Interviewer: The target is an Xcc1710-like domain-containing protein from Legionellales.

Target sequence: MQLSLDTGNGNYRIRAYEPGNITINNDHYQSSMIVTPKQLVSDWPPQTIAELLTAHLQDLLIDKPEVILLGTGSQCVFPEQDVLAPIRTQQIGLEIMDTAAACRTFNVLMAEGRQVVAGLIIR

Starting binder: RRARRARARLSSRDRRRLLIEAFSQPDPAEAYKVLVEIGVLPEPPEEPRFDSDDAWDFLAREVAAFRRRQ

Here is the predicted structure of the unmutated complex.
């Protein structure tokens, strides 16, 4: 499975989310994605929280985050513990919320200069 | 009141969790009230209006700006 790297110059602001559509700055995305202060990674494989695997959480370890935000789609759904357990041993904050809340939280942590990575499940 | 005094000093992790709680509220007016209650924003003399499409972005910018002035 191929991840598409879209390297802007930082300063990402997530302007809108609805199931199936994420707007970052002036661009629209129709697949799940990873957003960091430095880069966007489009076409992140899990499109719903039910598709999330441990390997997908490991994709969120890019750019050495201090905190990972997992947006679980239209509703907040906590993944099973066996999916989460390997990432929780990494001594990195993992916060789980619906994707709308993750988008809003990313914007504020980004504005504070924090090392945040958001995994945004789109549906 | 008493809650605001108790929250004068927040660890980075506690602040992060409280921000998540605020930005998970159903609308910006409720989020704003939470942010003032927990001491992340100052209480203004008048309640702000949240009738624009960019209200969430306004709140995120105010939180970051207020922290920089601390």
């Amino acid at each position: 499975m191929q991840l598409s790297l879209d390297t802007g110059n930082g300063n990402y602001r997530i302007r809108a989310y609805e199931p199936g559509n994420i707007t970052i700055n002036n661009d629209h995305y129709q697949s799940s994605m990873i957003v960091t202060p430095k880069q966007l990674v489009s076409d992140w494989p899990p499109q719903t929280i039910a598709e999330l695997l441990t390997a997908h959480l490991q994709d969120l370890l890019i750019d050495k985050p201090e905190v990972i935000l997992l947006g679980t789609g239209s509703q907040c759904v906590f993944p099973e513990q066996d999916v989460l357990a390997p990432i929780r041993t990494q001594q990195i904050g993992l916060e789980i919320m619906d994707t709308a809340a993750a988008c809003r939280t990313f914007n504020v942590l980004m504005a504070e200069g924090r090392q945040v990575v958001a995994g945004l499940i789109i549906r | 009141r008493r809650a605001r005094r108790a929250r004068a000093r927040l660890s980075s992790r506690d602040r992060r969790r409280l921000l998540i709680e605020a930005f998970s509220q159903p609308d910006p007016a409720e989020a704003y009230k939470v942010l003032v209650e927990i001491g992340v924003l100052p209480e203004p003399p008048e309640e702000p209006r949240f009738d624009s499409d960019d209200a969430w972005d306004f709140l995120a910018r105010e939180v970051a700006a207020f922290r920089r002035r601390q």

Designer: All structures and binding effects here are computed, not measured.

Interviewer: The first round makes Ser12Gly, Arg16Phe and Arg67Phe in the binder. Ser12 hydrogen-bonds to target Arg114, Arg16 lies against target Val67 and Leu109 and pairs with Glu95, and Arg67 pairs with target Glu112. Might this variant be expected to bind more poorly?

Designer: Yes, poorer binding is expected. Phe16 covers target Glu66, Val67, Leu109 and Arg114, and Phe67 still meets target Glu112, but the hydrogen bond and salt bridges are gone. The rings probably cannot make up for them.

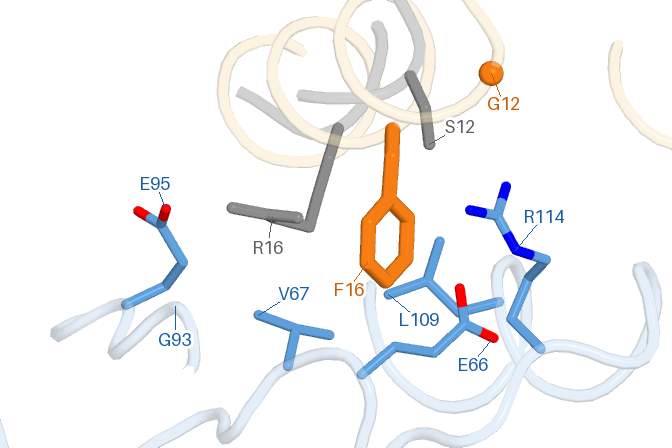
Arg16Phe and Ser12Gly, with old side chains gray, new ones orange, and target residues including Val67, Leu109 and Arg114 blue. Throughout, dashed lines are the polar contacts of just the one model drawn; a bond that most other predictions lack is treated as absent in the text.

Interviewer: Back on the starting binder, take Ser12Lys, Arg17Glu, Phe23Ile and Ala60Glu. Besides Ser12's hydrogen bond, Arg17 pairs with target Glu95, Phe23 rests on target Arg104 and Val108, and Ala60 on target Asn107 and Val108. How's binding affected?

Designer: Negatively, in the prediction. Glu60 gains a salt bridge to target Arg13, and Ile23 keeps the ring's partners. However, Glu17 loses target Glu95, and Lys12 puts a positive charge beside target Arg114, a repulsion that may outweigh the gains.

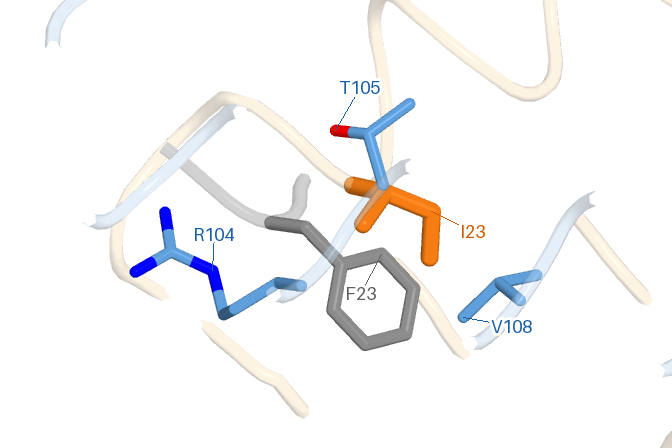
Phe23Ile beside target Arg104, Thr105 and Val108.

Interviewer: Binder Ser24 only grazes target Ala101 and Arg104. Would Ser24Thr make a stronger or a weaker candidate for binding?

Designer: Stronger, the prediction suggests, so it becomes the best design so far. Thr24 settles against target Met97 and Ala101. Its extra methyl group probably suits this nonpolar patch, even though binder Arg16 and Arg17 lose their salt bridges to target Glu95.

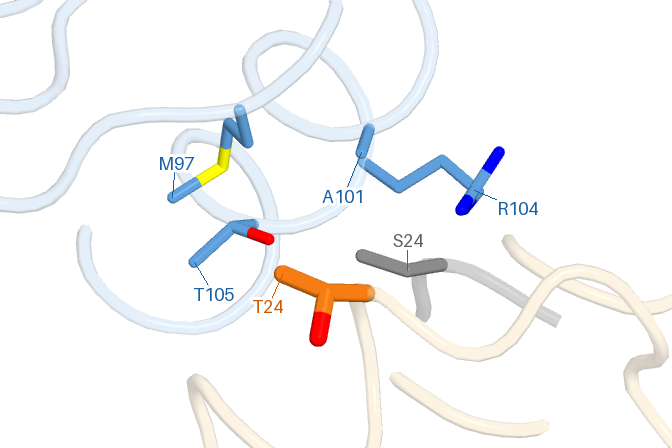
Ser24Thr with target Met97, Ala101, Arg104 and Thr105.

Interviewer: On top of that come Ser12Asp, Arg16Leu and Ala60Thr. Ser12 bonds to target Arg114, Arg16 now touches target Glu66, Val67 and Arg114, and Ala60 meets target Val108. Might binding be poorer?

Designer: No, it is predicted to improve, and all three edits carry forward. Asp12 forms a salt bridge with target Arg114, despite the target's Glu66 nearby. Leu16 lies against target Val67, Leu109 and Arg114, and Thr60 stays on target Val108. Giving the target's arginine an acidic partner and removing a positive neighbour plausibly helps, though no edit is tested alone.

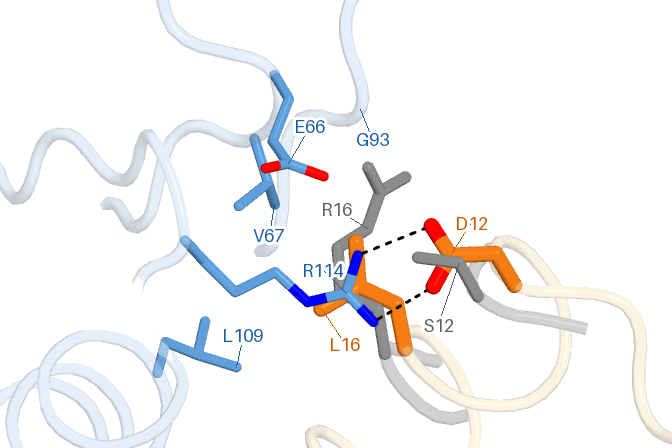
Arg16Leu and Ser12Asp near target Glu66, Val67, Leu109 and Arg114.

Interviewer: Next are Arg13Tyr, Ile20Leu, Asp57Ile and Val63Asn. Binder Arg13 has no lasting contact, while Ile20 sits on target Glu95, Thr105 and Leu109. Asp57 pairs with the target's own Arg13, and Val63 touches target Val108 and Glu112. How's binding affected?

Designer: Very negatively, by prediction. No reliable bound arrangement emerges, so there are no new contacts to interpret. Reshaping position 20, making position 63 polar and removing a salt bridge could each contribute.

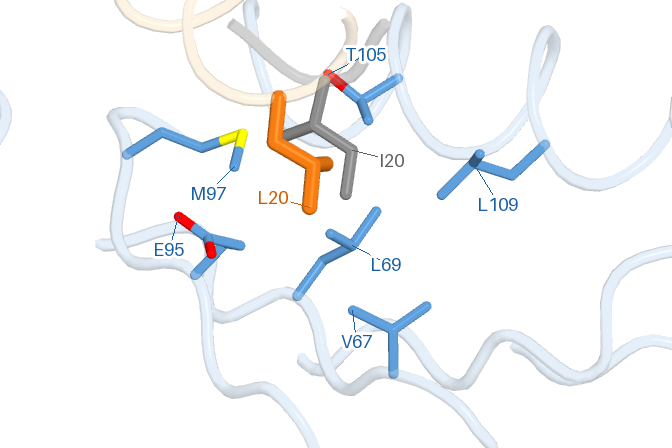
Ile20Leu among target residues including Glu95, Thr105 and Leu109.

Interviewer: What about Leu16Glu, Leu19Asn and Ile20Val? All three old residues touch target Leu109 from the binder's first helix, and Leu19 also reaches target Val108. Is this a stronger or a weaker candidate?

Designer: Far weaker, as modelled, and the binder cannot be placed with confidence. A charge, an amide and a shorter side chain probably undo the hydrophobic face that covers this patch.

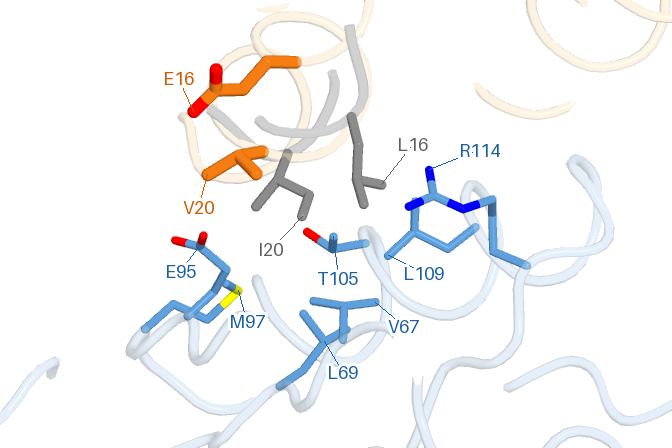
Ile20Val and Leu16Glu near target Val67, Thr105, Leu109 and Arg114.

Interviewer: Now consider Leu16Gly, Phe23Ile and Arg67Ser. Leu16 covers target Val67, Leu109 and Arg114, Phe23 covers target Arg104, Thr105 and Val108, and Arg67 leans on target Glu112. Should we expect poorer binding?

Designer: Yes, much poorer binding is expected. Ile23 keeps the same partners, but Gly16 and Ser67 hardly reach the target, and binder Arg15 loses its salt bridge to target Glu112. Lost packing is a likely cause, and glycine may also loosen the helix.

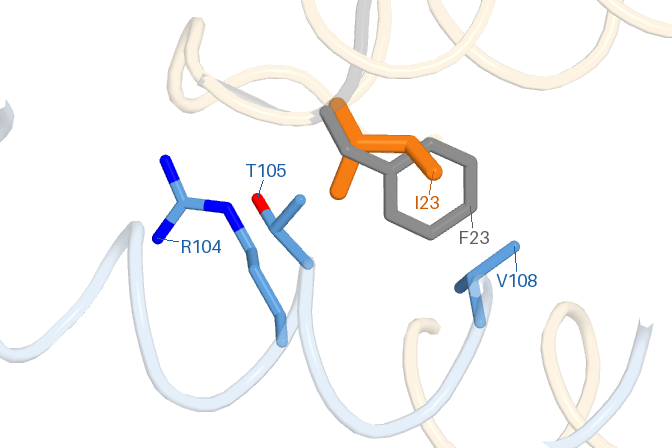
Phe23Ile with target Arg104, Thr105 and Val108.

Interviewer: This round combines Phe23Tyr, on that same patch, with Ala3Ser, Asp14Glu and Pro45Asp, at binder positions without stable target contacts. How's binding affected?

Designer: Positively, in the prediction, making this the best design so far. Tyr23 keeps the ring's contacts and the backbone hydrogen bond to target Arg104, while the other three stay out of the interface. The contacts don't explain the gain, so tyrosine cannot be singled out.

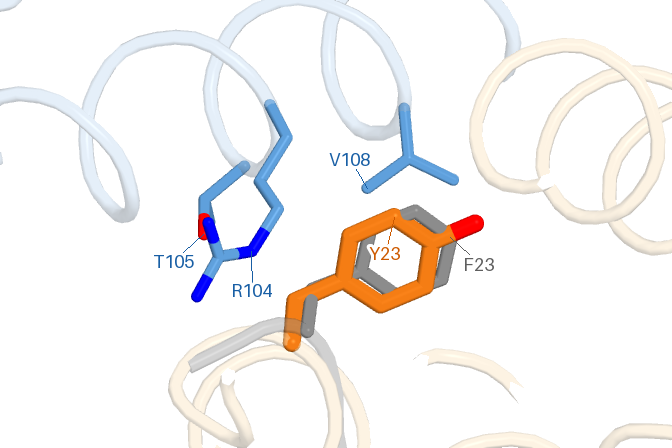
Phe23Tyr against target Arg104, Thr105 and Val108.

Interviewer: With those four kept, add Arg13Gly, Asp53Met and Gln70Asn. Binder Arg13 brushes target Glu66, and the other two sit in loops without regular partners. Stronger candidate or weaker?

Designer: Weaker, the prediction suggests. None of the new residues holds a target contact, so the interface explains little. Glycine might destabilize the first helix right beside binder Asp12.

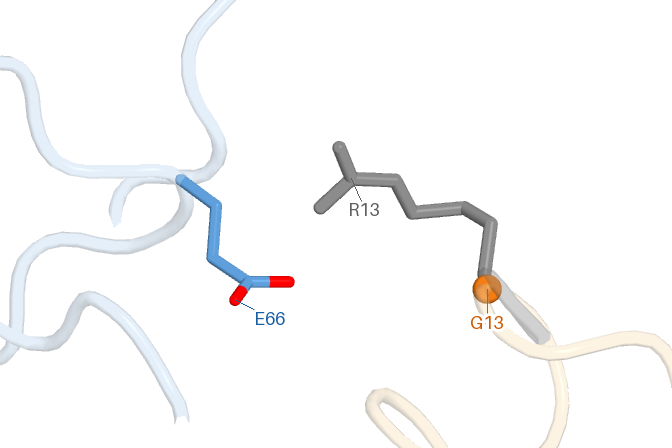
Arg13Gly near target Glu66.

Interviewer: Then come Tyr23Phe, Gln25Met and Arg67Leu. The backbones of Tyr23 and Gln25 hydrogen-bond to target Arg104, and Arg67 forms a salt bridge with target Glu112. Might this variant bind more poorly?

Designer: Yes, a large loss is predicted. Phe23 keeps its backbone bond, but Met25 and neighbouring Thr24 lose theirs to target Arg104. Leu67 touches target Glu112 without matching its charge. Polar links weaken in separate parts of the interface, and either loss could matter.

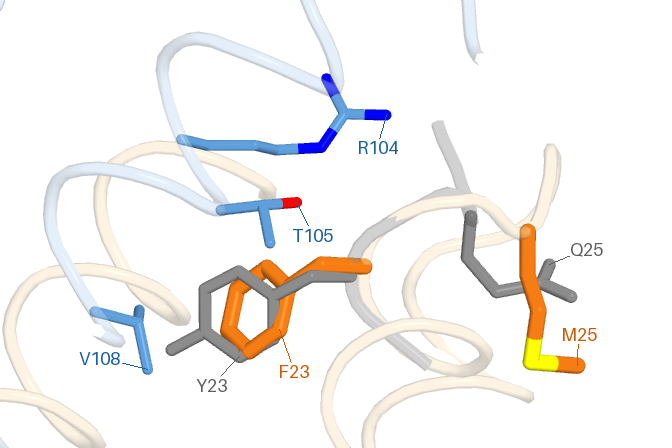
Tyr23Phe and Gln25Met beside target Arg104, Thr105 and Val108.

Interviewer: Binder Arg17 has no persistent target contact in the best design so far. How's binding affected by Arg17Ala?

Designer: It isn't, really, according to the prediction, and the edit is not kept. Ala17 finds no partner either. The arginine's earlier salt bridge to target Glu95 is already gone, so there is apparently little to lose.

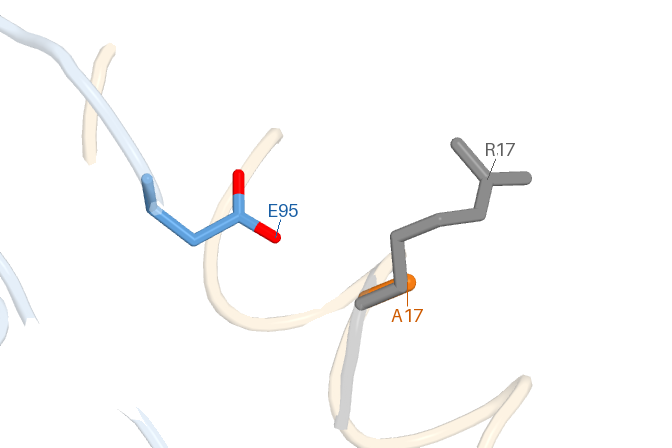
Arg17Ala near target Glu95.

Interviewer: Take Ile20Lys, Val63Thr, Ala64Leu and Arg67Glu. Ile20 rests on target Glu95, Thr105 and Leu109. In the binder's third helix, Val63, Ala64 and Arg67 meet target Val108, Ala111 and Glu112, respectively. Would this candidate be stronger or weaker?

Designer: Much weaker, as computed, and the binder shifts on the target. Lys20 pairs with target Glu95, Glu67 pairs with target Arg13, and Leu64 moves to target Arg13 and Asn107. Thr63 scarcely reaches target Val108. The new salt bridges seem a poor exchange for the original hydrophobic fit.

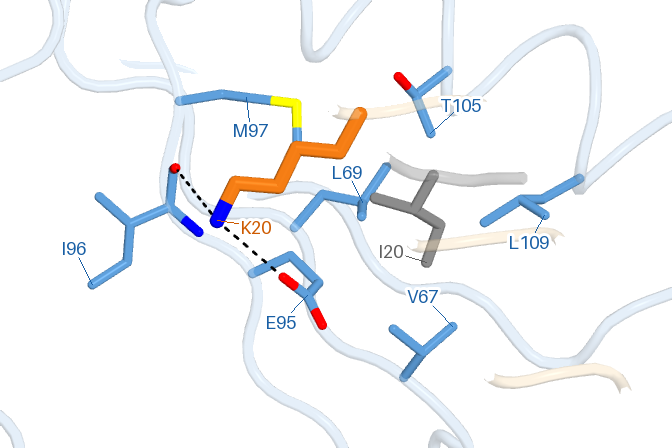
Ile20Lys with target residues including Glu95, Ile96 and Met97.

Interviewer: Arg5Asn changes a loop residue near the binder's amino terminus that has no regular target partner. Might poorer binding be expected?

Designer: No, predicted binding is similar, and Arg5 stays. Asn5 doesn't engage the target either, which probably explains the indifference.

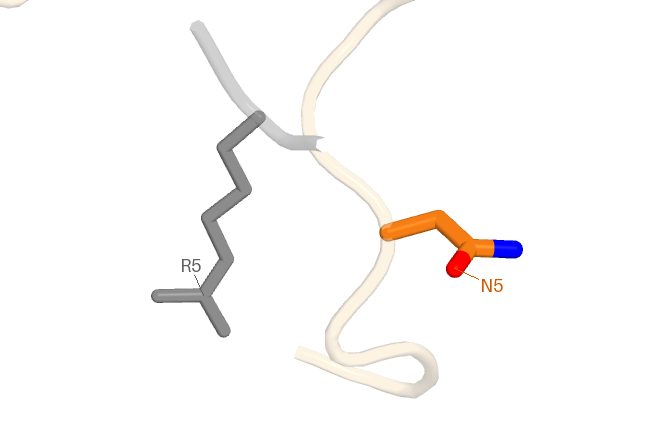
Arg5Asn, with the old binder laid onto the new pose and no target residue close enough to draw.

Interviewer: Binder Arg9 is likewise a loop residue outside the interface. How's binding affected by Arg9Asn?

Designer: Hardly at all, in the model, so the best design so far is unchanged. Asn9 gains no lasting contact, suggesting that this positive charge is dispensable too.

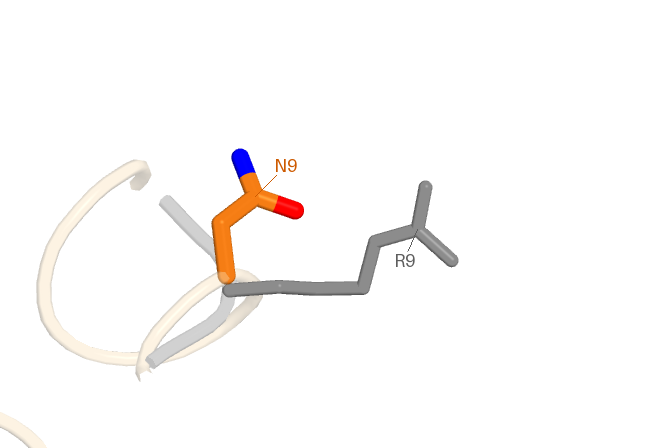
Arg9Asn, with no target residue near enough to show.

Interviewer: Now Arg13His, Ile20Phe and Gln25Glu. Binder Arg13 skims target Glu66, Ile20 lies on target Glu95, Thr105 and Leu109, and Gln25 bonds through its backbone to target Arg104. A stronger or a weaker candidate?

Designer: Weaker, by prediction. His13 has no stable partner, and Glu25 keeps the backbone bond. Phe20 additionally reaches target Val67, but binder Leu16 loses target Leu109 and binder Tyr23 loses target Thr105. The larger ring may make room at its neighbours' expense.

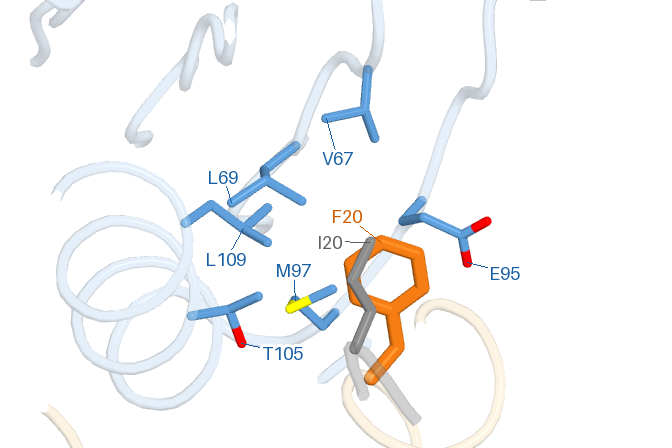
Ile20Phe among target residues including Val67, Glu95, Thr105 and Leu109.

Interviewer: Consider Arg15Tyr, Ile20His, Val63Tyr and Ala64Phe. Arg15 pairs with target Glu112, Ile20 occupies the patch just described, and Val63 and Ala64 touch target Val108 and Ala111. Might this one bind more poorly?

Designer: Yes, far poorer binding is expected, with no trustworthy placement on the target. Rings may be too bulky where compact side chains sit against the target's helix, and tyrosine cannot replace Arg15's charge.

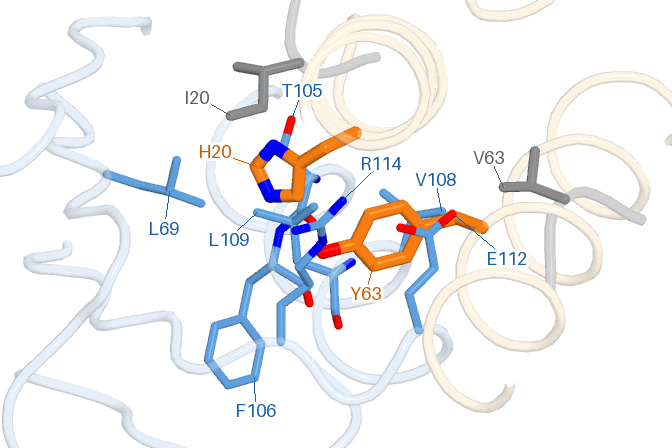
Ile20His and Val63Tyr, laid onto the earlier design's pose, near target Thr105, Val108, Leu109 and Glu112.

Interviewer: What of Asp12Leu, Arg13Tyr and Pro26Ala? Asp12 pairs with target Arg114, while binder Arg13 and Pro26 only brush target Glu66 and Arg104, respectively. How's binding affected?

Designer: Negatively, and the predicted drop is large. Leu12 merely grazes target Arg114, Tyr13 and Ala26 make only marginal contact, and binder Thr24 loses its backbone bond to target Arg104. Removing the salt bridge is a plausible cause, though losing proline could also relax the loop after the first helix.

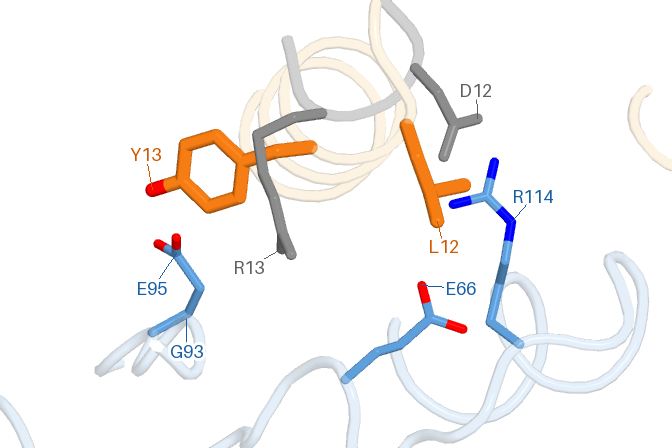
Asp12Leu and Arg13Tyr with target Glu66, Gly93, Glu95 and Arg114.

Interviewer: Which design comes out best overall?

Designer: The one from round eight, carrying Ala3Ser, Ser12Asp, Asp14Glu, Arg16Leu, Phe23Tyr, Ser24Thr, Pro45Asp and Ala60Thr. It is predicted to bind far better than the starting binder, and its interface is modelled with confidence.

Final sequence: RRSRRARARLSDRERLRLLIEAYTQPDPAEAYKVLVEIGVLPEPDEEPRFDSDDAWDFLTREVAAFRRRQ

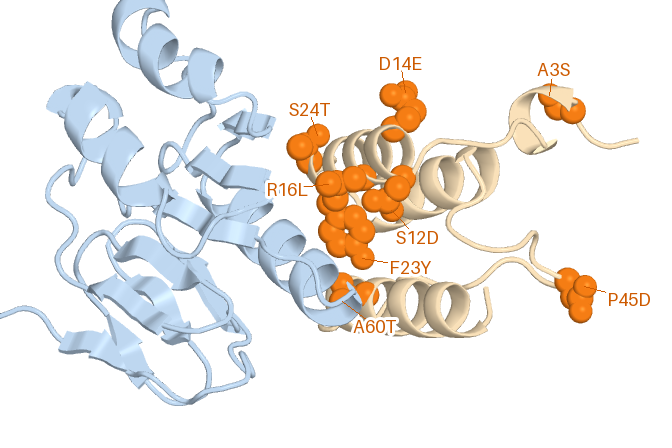
The whole final complex, with the target pale blue, the binder pale orange and side chains that differ from the start as orange spheres.

Interviewer: So what does this target want from a binder?

Designer: The predictions favor a closely fitting hydrophobic face over target Thr105, Val108 and Leu109. The binder's first helix supplies it through Leu16, Leu19, Ile20 and the ring of Tyr23. Thr24 extends it to target Met97 and is the only improvement traced to a single edit. From the third helix, compact Thr60, Val63 and Ala64 fit against target Val108 and Ala111, while Trp56 lies on target Arg104.

Around that face, they favor matched polar groups: an acid at binder position 12 for target Arg114, arginines at 15 and 67 for target Glu112, and a backbone at 23 to 25 placed to hydrogen-bond with target Arg104. Binder positions 5, 9 and 17 each tolerate losing their charge.

They disfavor polar or charged replacements at binder positions 16, 19, 20 and 63, bulky rings at 16, 20, 63 and 64, glycine in the first helix, and removing the salt bridges at the rim. Those warnings come from combined edits, so each position's share of the blame remains uncertain.